A tryptophan, set in a helix near a second tryptophan and a group of leucines, is the most distinctive residue of this site on the DUF2017 domain-containing protein from Amycolatopsis. The surrounding surface includes a glutamate, two histidines and several loops.

Target sequence: MTAETDGNPFDGGVSWDRRGEHWVGVFHPGYLSLFREHVGTVRALIRRRLDQHAAGLPDPEPDPRVAAILRLRGSAGLSELELLFPVVNRLAEVEAAVPDSGGVVELRGWEDRYRWGSAALDVCIALTEWVQCWSRGEEVDGARCPDPAALVLLSRLGEWLNEHVVVPLRPLVDPAPDR

The starting design is a 65-residue minibinder that meets the site with its first and third helices.

Starting sequence: MSPMMRFPMPILRLLLSLLKEVPPSKKRDELIRQIEEQISAAEKDEADSKEVVKLIMETMEFLES

This is the structural model for those sequences.
Amino acid sequence: MTAETDGNPFDGGVSWDRRGEHWVGVFHPGYLSLFREHVGTVRALIRRRLDQHAAGLPDPEPDPRVAAILRLRGSAGLSELELLFPVVNRLAEVEAAVPDSGGVVELRGWEDRYRWGSAALDVCIALTEWVQCWSRGEEVDGARCPDPAALVLLSRLGEWLNEHVVVPLRPLVDPAPDR
Amino acid sequence: MSPMMRFPMPILRLLLSLLKEVPPSKKRDELIRQIEEQISAAEKDEADSKEVVKLIMETMEFLES
């Protein structure tokens, strides 16, 4: 018995067949729907920040979850907009690519794997920051933590995404390996 | 739906789908009914987020058993 399997209520739900350049992930449809909804949530959050910039009136500080994604993705010389546009585009593409039924996700090359792995990682980072904000008694989306169990749920969701989507798709992730 | 409800709503939908795959029992049917009620209440902005989180935890415990 290991701690990984014993304590996660989101146990299971994805099987990856990783042969060659064509990878296939088979999701339980409920887990895939959960993933899509959280991808959409983060996309909307980033879109909101981009809309503020387009209006010329961005809040002095971004939402802490957006700030966490920016810290992950930050590079010298890139503006917030230059960092967020690729992120929001990848999230939108992944959200749109989730099949309406069947639970089968086909990743047809390195770019698809990067896109899905990156989207899942961004969701994990956002969930982690959400937990940290609520642990400090801070509001997220105008709400304080309703109950300590909510922190457990958010943490477990992040762990599920990391274990079942991020890790399987990540370690060969350098988007432009130099050969 | 209130900002408080955006967090647990996808989890309720997942749990509902998982419960429907479990062999029928009184407890399963009771949890399904409660989850459907909370989804309906949340859509009307009438759900209590503490009660929703408690229901999620109870359902997860049941599914693990």
């Amino acid at each position: 018995m290991t701690a990984e399997t014993d304590g996660n209520p989101f146990d299971g739900g994805v099987s990856w067949d990783r042969r060659g350049e064509h990878w296939v992930g088979v999701f339980h449809p409920g887990y895939l729907s959960l993933f899509r909804e959280h991808v959409g949530t983060v996309r909307a959050l980033i879109r909101r920040r981009l809309d503020q910039h387009a209006a010329g009136l961005p809040d002095p500080e971004p939402d802490p979850r957006v700030a966490a994604i920016l810290r992950l993705r930050g590079s010298a010389g890139l503006s917030e907009l230059e960092l967020l546009f690729p992120v929001v585009n990848r999230l939108a593409e992944v959200e749109a690519a989730v099949p309406d039924s069947g639970g089968v996700v086909e990743l047809r090359g390195w770019e698809d794997r990067y896109r899905w792995g990156s989207a899942a990682l961004d969701v994990c980072i956002a969930l982690t920051e959400w937990v940290q904000c609520w642990s400090r008694g801070e509001e997220v989306d105008g709400a304080r933590c309703p109950d300590p169990a909510a922190l457990v749920l958010l943490s477990r969701l992040g762990e599920w995404l990391n274990e079942h989507v991020v890790v399987p798709l990540r370690p060969l992730v350098d988007p432009a390996p130099d050969r | 739906m209130s900002p408080m409800m955006r967090f647990p709503m996808p989890i309720l939908r997942l749990l509902l789908s998982l419960l429907k795959e479990v062999p029928p029992s009184k407890k399963r049917d009771e949890l399904i009914r409660q989850i459907e009620e909370q989804i309906s209440a949340a859509e009307k902005d009438e759900a209590d987020s503490k009660e929703v989180v408690k229901l999620i935890m109870e359902t997860m415990e049941f599914l693990e058993s």

All structures here are computed rather than measured, so every effect on binding is a prediction. Each candidate is made from the best design so far, called the reference, and compared with it.

## Candidate 1: I11V

Ile11, in the binder's first helix, rests against target Phe10. Shortening it to valine has a negative predicted effect. Val11 meets target Leu153 and Leu157 instead, while binder Leu14 loses target Phe10 and binder Met60 loses target Leu153. Removing one carbon seems enough to disturb the packing nearby.

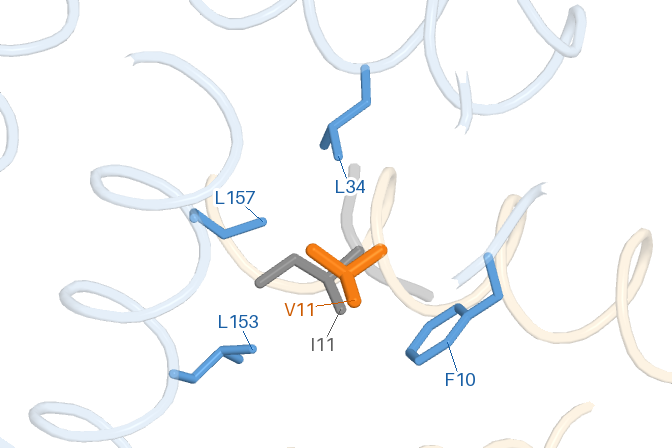
I11V with target Phe10, Leu34, Leu153 and Leu157, showing the old side chain in gray, the new one in orange and target residues in blue. Dashes in these pictures mark polar contacts in a single prediction; the text counts only contacts that most of the models share.

## Candidate 2: F7I

Binder Phe7, also in the first helix, lies in a hydrophobic pocket formed by target Trp130, Trp134, Ala150, Leu153 and Leu154. With isoleucine there, the predicted effect is strongly negative, and the binder cannot be placed reliably. A short, branched side chain probably cannot reproduce the broad contact of a flat ring.

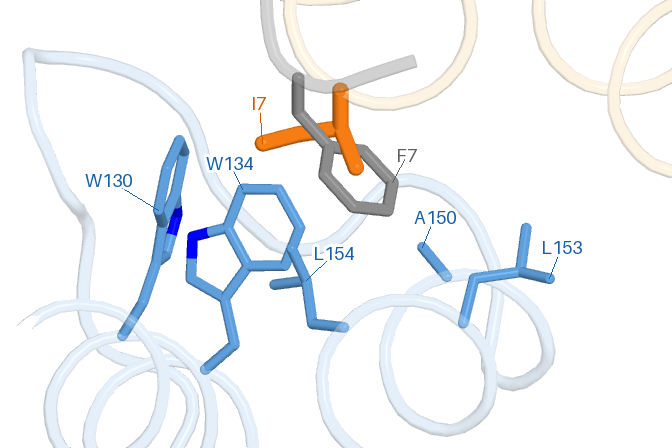
F7I with target Trp130, Trp134, Ala150, Leu153 and Leu154.

## Candidate 3: F7M+L14K

Methionine replaces the pocket's Phe7 ring on the binder, and lysine replaces binder Leu14, which touches target Phe10, Gly30 and Tyr31. The pair is predicted to be strongly negative, leaving no dependable model of the complex. Losing the ring and putting a charge against a largely nonpolar patch could each contribute.

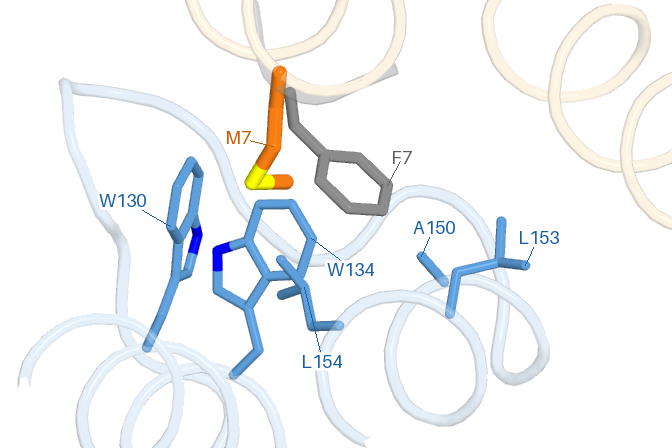
F7M laid onto the earlier design's pose, near target Trp130, Trp134 and Leu153.

## Candidate 4: P10Y+I11M

Binder Pro10 sits against target Glu37, and its neighbor Ile11 against target Phe10. Changing them to tyrosine and methionine has a large negative predicted effect, and the binding geometry becomes uncertain. Tyrosine may crowd the facing target helix, although the two substitutions cannot be separated.

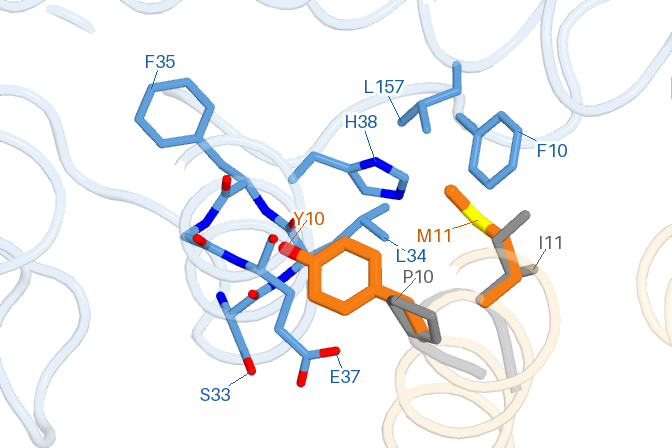
P10Y+I11M laid onto the earlier design's pose, near target Phe10, Leu34, Glu37 and His38.

## Candidate 5: F7S+K50V

Binder Phe7, among the target's tryptophans and leucines, becomes serine, while third-helix Lys50, which only grazes target Pro146, becomes valine. The prediction is strongly negative, with no convincing docked arrangement. A small hydroxyl group is a poor match for a hydrophobic pocket, though K50V may share responsibility.

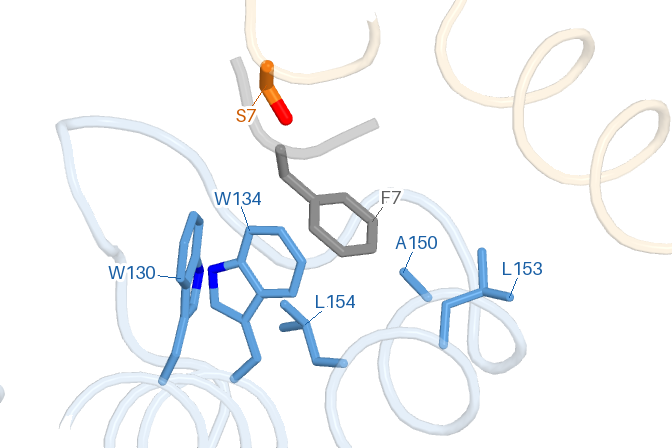
F7S laid onto the earlier design's pose, near target Trp130, Trp134 and Leu154.

## Candidate 6: L14F

Phenylalanine replaces binder Leu14 against target Phe10, Gly30 and Tyr31. The predicted effect is sharply negative, and the binder's position is no longer well defined. Glycine lets a partner come close to the target backbone, so there may be room for leucine but not for a rigid ring.

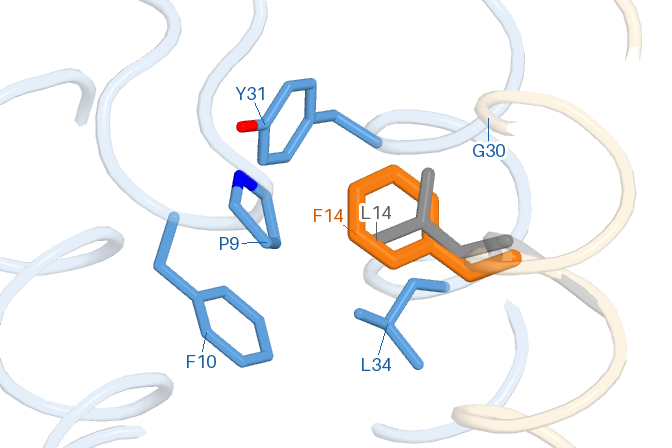
L14F with target Pro9, Phe10, Gly30, Tyr31 and Leu34.

## Candidate 7: F7V+M57A

Two binder side chains shrink: Phe7 in the tryptophan pocket, and Met57, which reaches target Ala149 and Leu153 from the third helix. Together they have a strongly negative predicted effect. No reliable complex emerges, plausibly because both helices give up nonpolar surface around target Leu153.

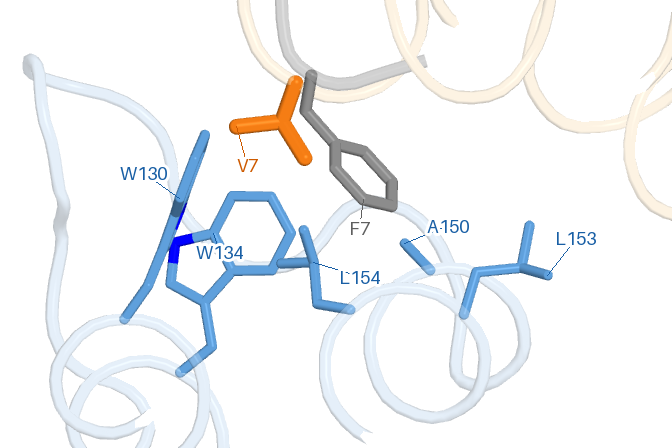
F7V with target Trp130, Trp134, Ala150, Leu153 and Leu154.

## Candidate 8: P10S

Binder Pro10, which leans on target Glu37, becomes serine. The predicted effect is strongly positive, and this design becomes the reference. Ser10 still touches Glu37 and now also contacts target His38, forming a hydrogen bond with it, while binder Leu15 gains target Pro9.

Serine probably helps by offering a hydroxyl where space is limited. Removing proline also restores a backbone NH, which may let the first helix settle differently. Consistent with that, binder Phe7 now reaches target Leu157 and leaves Trp134 and Ala150.

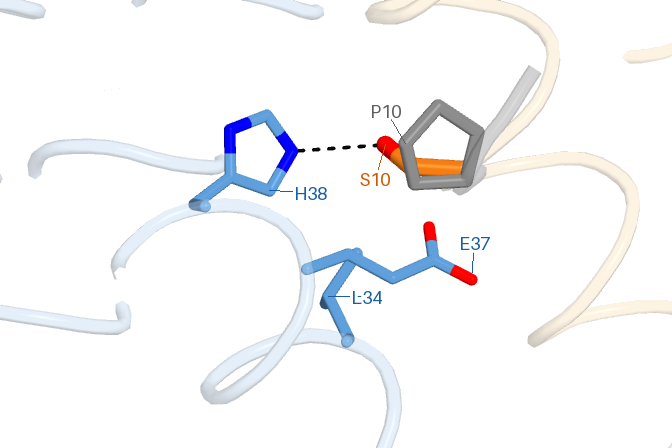
P10S with target Leu34, Glu37 and His38.

## Candidate 9: F7L

With P10S carried forward, leucine replaces binder Phe7 among target Trp130, Leu153, Leu154 and Leu157. A large negative predicted effect follows, with no trustworthy placement of the binder. Leucine is fairly large and hydrophobic, which suggests that the ring's shape or aromatic character matters too.

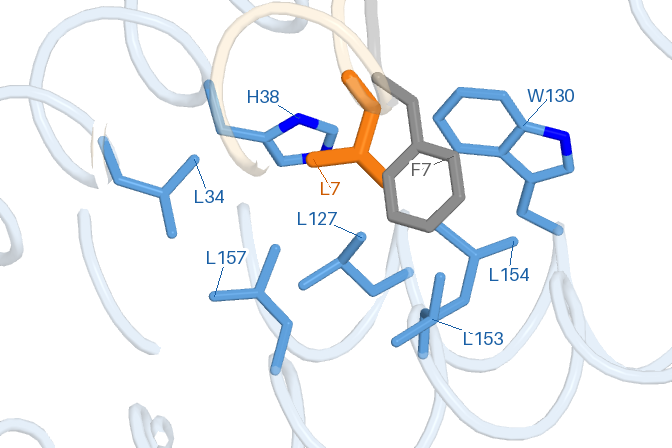
F7L with target Trp130, Leu153, Leu154 and Leu157.

## Candidate 10: F7S+V53S

Serines replace binder Phe7, beside target Trp130 and the leucines, and binder Val53, which covers target Ala149 and Ala150. The predicted effect is heavily negative, and the docking is unresolved. Both substitutions put polar groups against nonpolar surface, where they would probably shed water with little compensation.

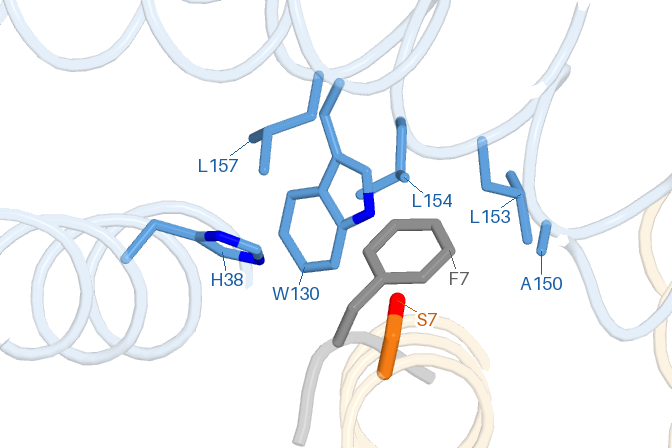
F7S with target Trp130, Ala150, Leu153, Leu154 and Leu157.

## Candidate 11: S10R

Binder Ser10, touching target Glu37 and hydrogen-bonded to target His38, becomes arginine. This comes out strongly negative in the prediction, without a credible bound arrangement. Arginine could in principle pair with the glutamate, but it is probably too bulky this close to the target helix, and the serine hydroxyl is gone.

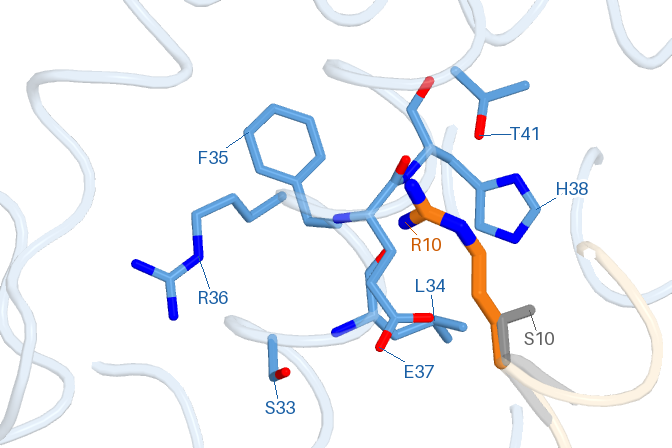
S10R laid onto the earlier design's pose, near target Leu34, Glu37, His38 and Thr41.

## Candidate 12: P8L+E21D

Binder Pro8, which has no consistent target partner, becomes leucine, and binder Glu21, which lies against target His28 and hydrogen-bonds to it, becomes aspartate. The predicted effect is positive, so both substitutions join P10S in the reference.

Leu8 just brushes target Ala150, and Asp21 keeps the hydrogen bond without the packing. Binder Val53 shifts from target Ala149 and Ala150 to Asp147, and binder Met4 loses target Ala143. These contacts do not obviously explain the gain. Replacing proline may steady the helix, but neither substitution is tested alone.

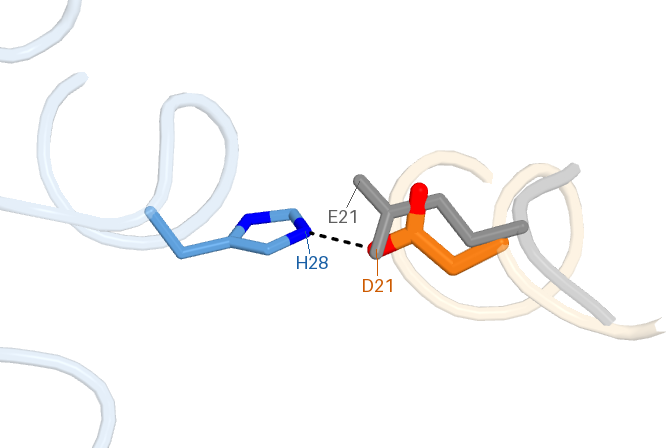
E21D with target His28.

## Candidate 13: F7A

Alanine cuts binder Phe7, still among target Trp130, Leu153, Leu154 and Leu157, back to a methyl group. Here the predicted effect is negative. Ala7 reaches only Trp130, and binder Ser10, Leu18 and Ser49 lose their packing against target His38, Pro9 and Pro146, respectively, although binder Val53 regains target Ala149 and Ala150.

The ring apparently helps seat the wider interface. The penalty is milder than with leucine or isoleucine, but the reference has changed, so this does not show that alanine suits the pocket better.

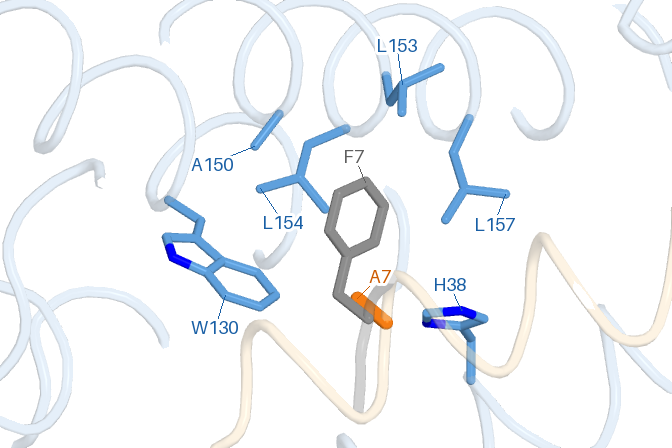
F7A with target Trp130, Leu153, Leu154 and Leu157.

## Candidate 14: E64S

Glu64, near the binder's C terminus, skims target Gly7 and Asn8. Serine in its place is neutral in the prediction and is not kept. Ser64 makes no lasting contact, and binder Leu14 picks up target Phe10. The glutamate is probably too peripheral to contribute much.

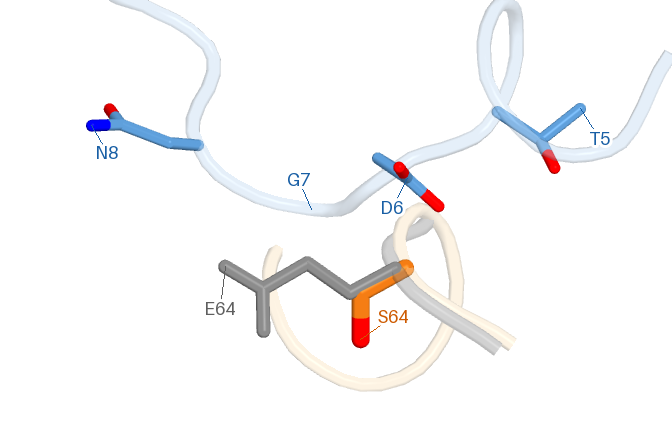
E64S with target Thr5, Asp6, Gly7 and Asn8.

## Candidate 15: S10N+R13V

Asparagine replaces binder Ser10, the hydrogen-bond partner of target His38, and valine replaces binder Arg13, which forms a salt bridge with target Glu37. The combined predicted effect is strongly negative, and the complex cannot be modeled with confidence. Valine cannot make the salt bridge and asparagine may not fit where serine does, so either could be responsible.

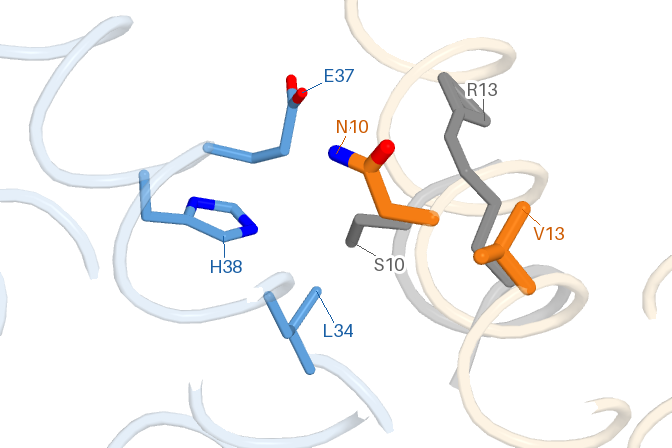
S10N+R13V with target Leu34, Glu37 and His38.

## Candidate 16: M9A+K26P

Binder Met9 in the first helix becomes alanine, and Lys26 in the second becomes proline; neither original residue consistently touches the target. The predicted effect is essentially neutral, and the reference stands. The new residues also stay clear of the target, which likely explains the tolerance.

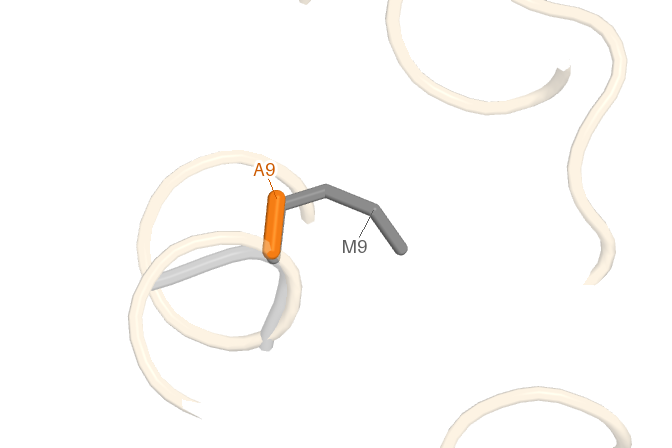
M9A, with no target residue close enough to be drawn.

## The resulting design

The best design overall is candidate 12, carrying P8L+P10S+E21D. Relative to the start, the predicted effect is strongly positive, and the interface is modeled with confidence.

Final sequence: MSPMMRFLMSILRLLLSLLKDVPPSKKRDELIRQIEEQISAAEKDEADSKEVVKLIMETMEFLES

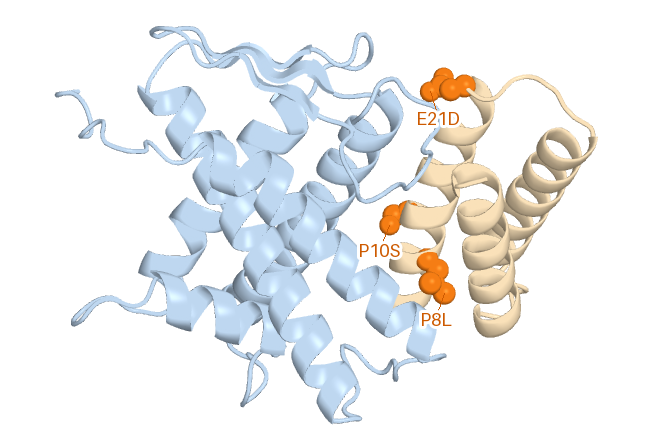
The whole final complex, with the target in pale blue, the binder in pale orange and side chains that differ from the start as orange spheres.

## What this target wants from a binder

The predictions favor a first helix that presents phenylalanine at position 7 to target Trp130, Leu153, Leu154 and Leu157, and a small hydrogen-bonding residue, serine, at position 10 to target His38. They prefer binder Ile11 to valine against target Phe10, and binder Leu14 to phenylalanine against target Gly30 and Tyr31.

The favored model also pairs binder Arg13 with target Glu37 and binder Asp21 with target His28. Binder Leu15 and Leu18 cover target Pro9, while the third helix lays nonpolar Ile56, Met57 and Met60 over target Leu153. The individual value of these contacts is untested.

The predictions argue against aliphatic or polar replacements at binder position 7, proline or a long side chain at 10, and a ring, or possibly a charge, at 14. Binder positions 9, 26 and 64 tolerate the substitutions tried, with no predicted gain.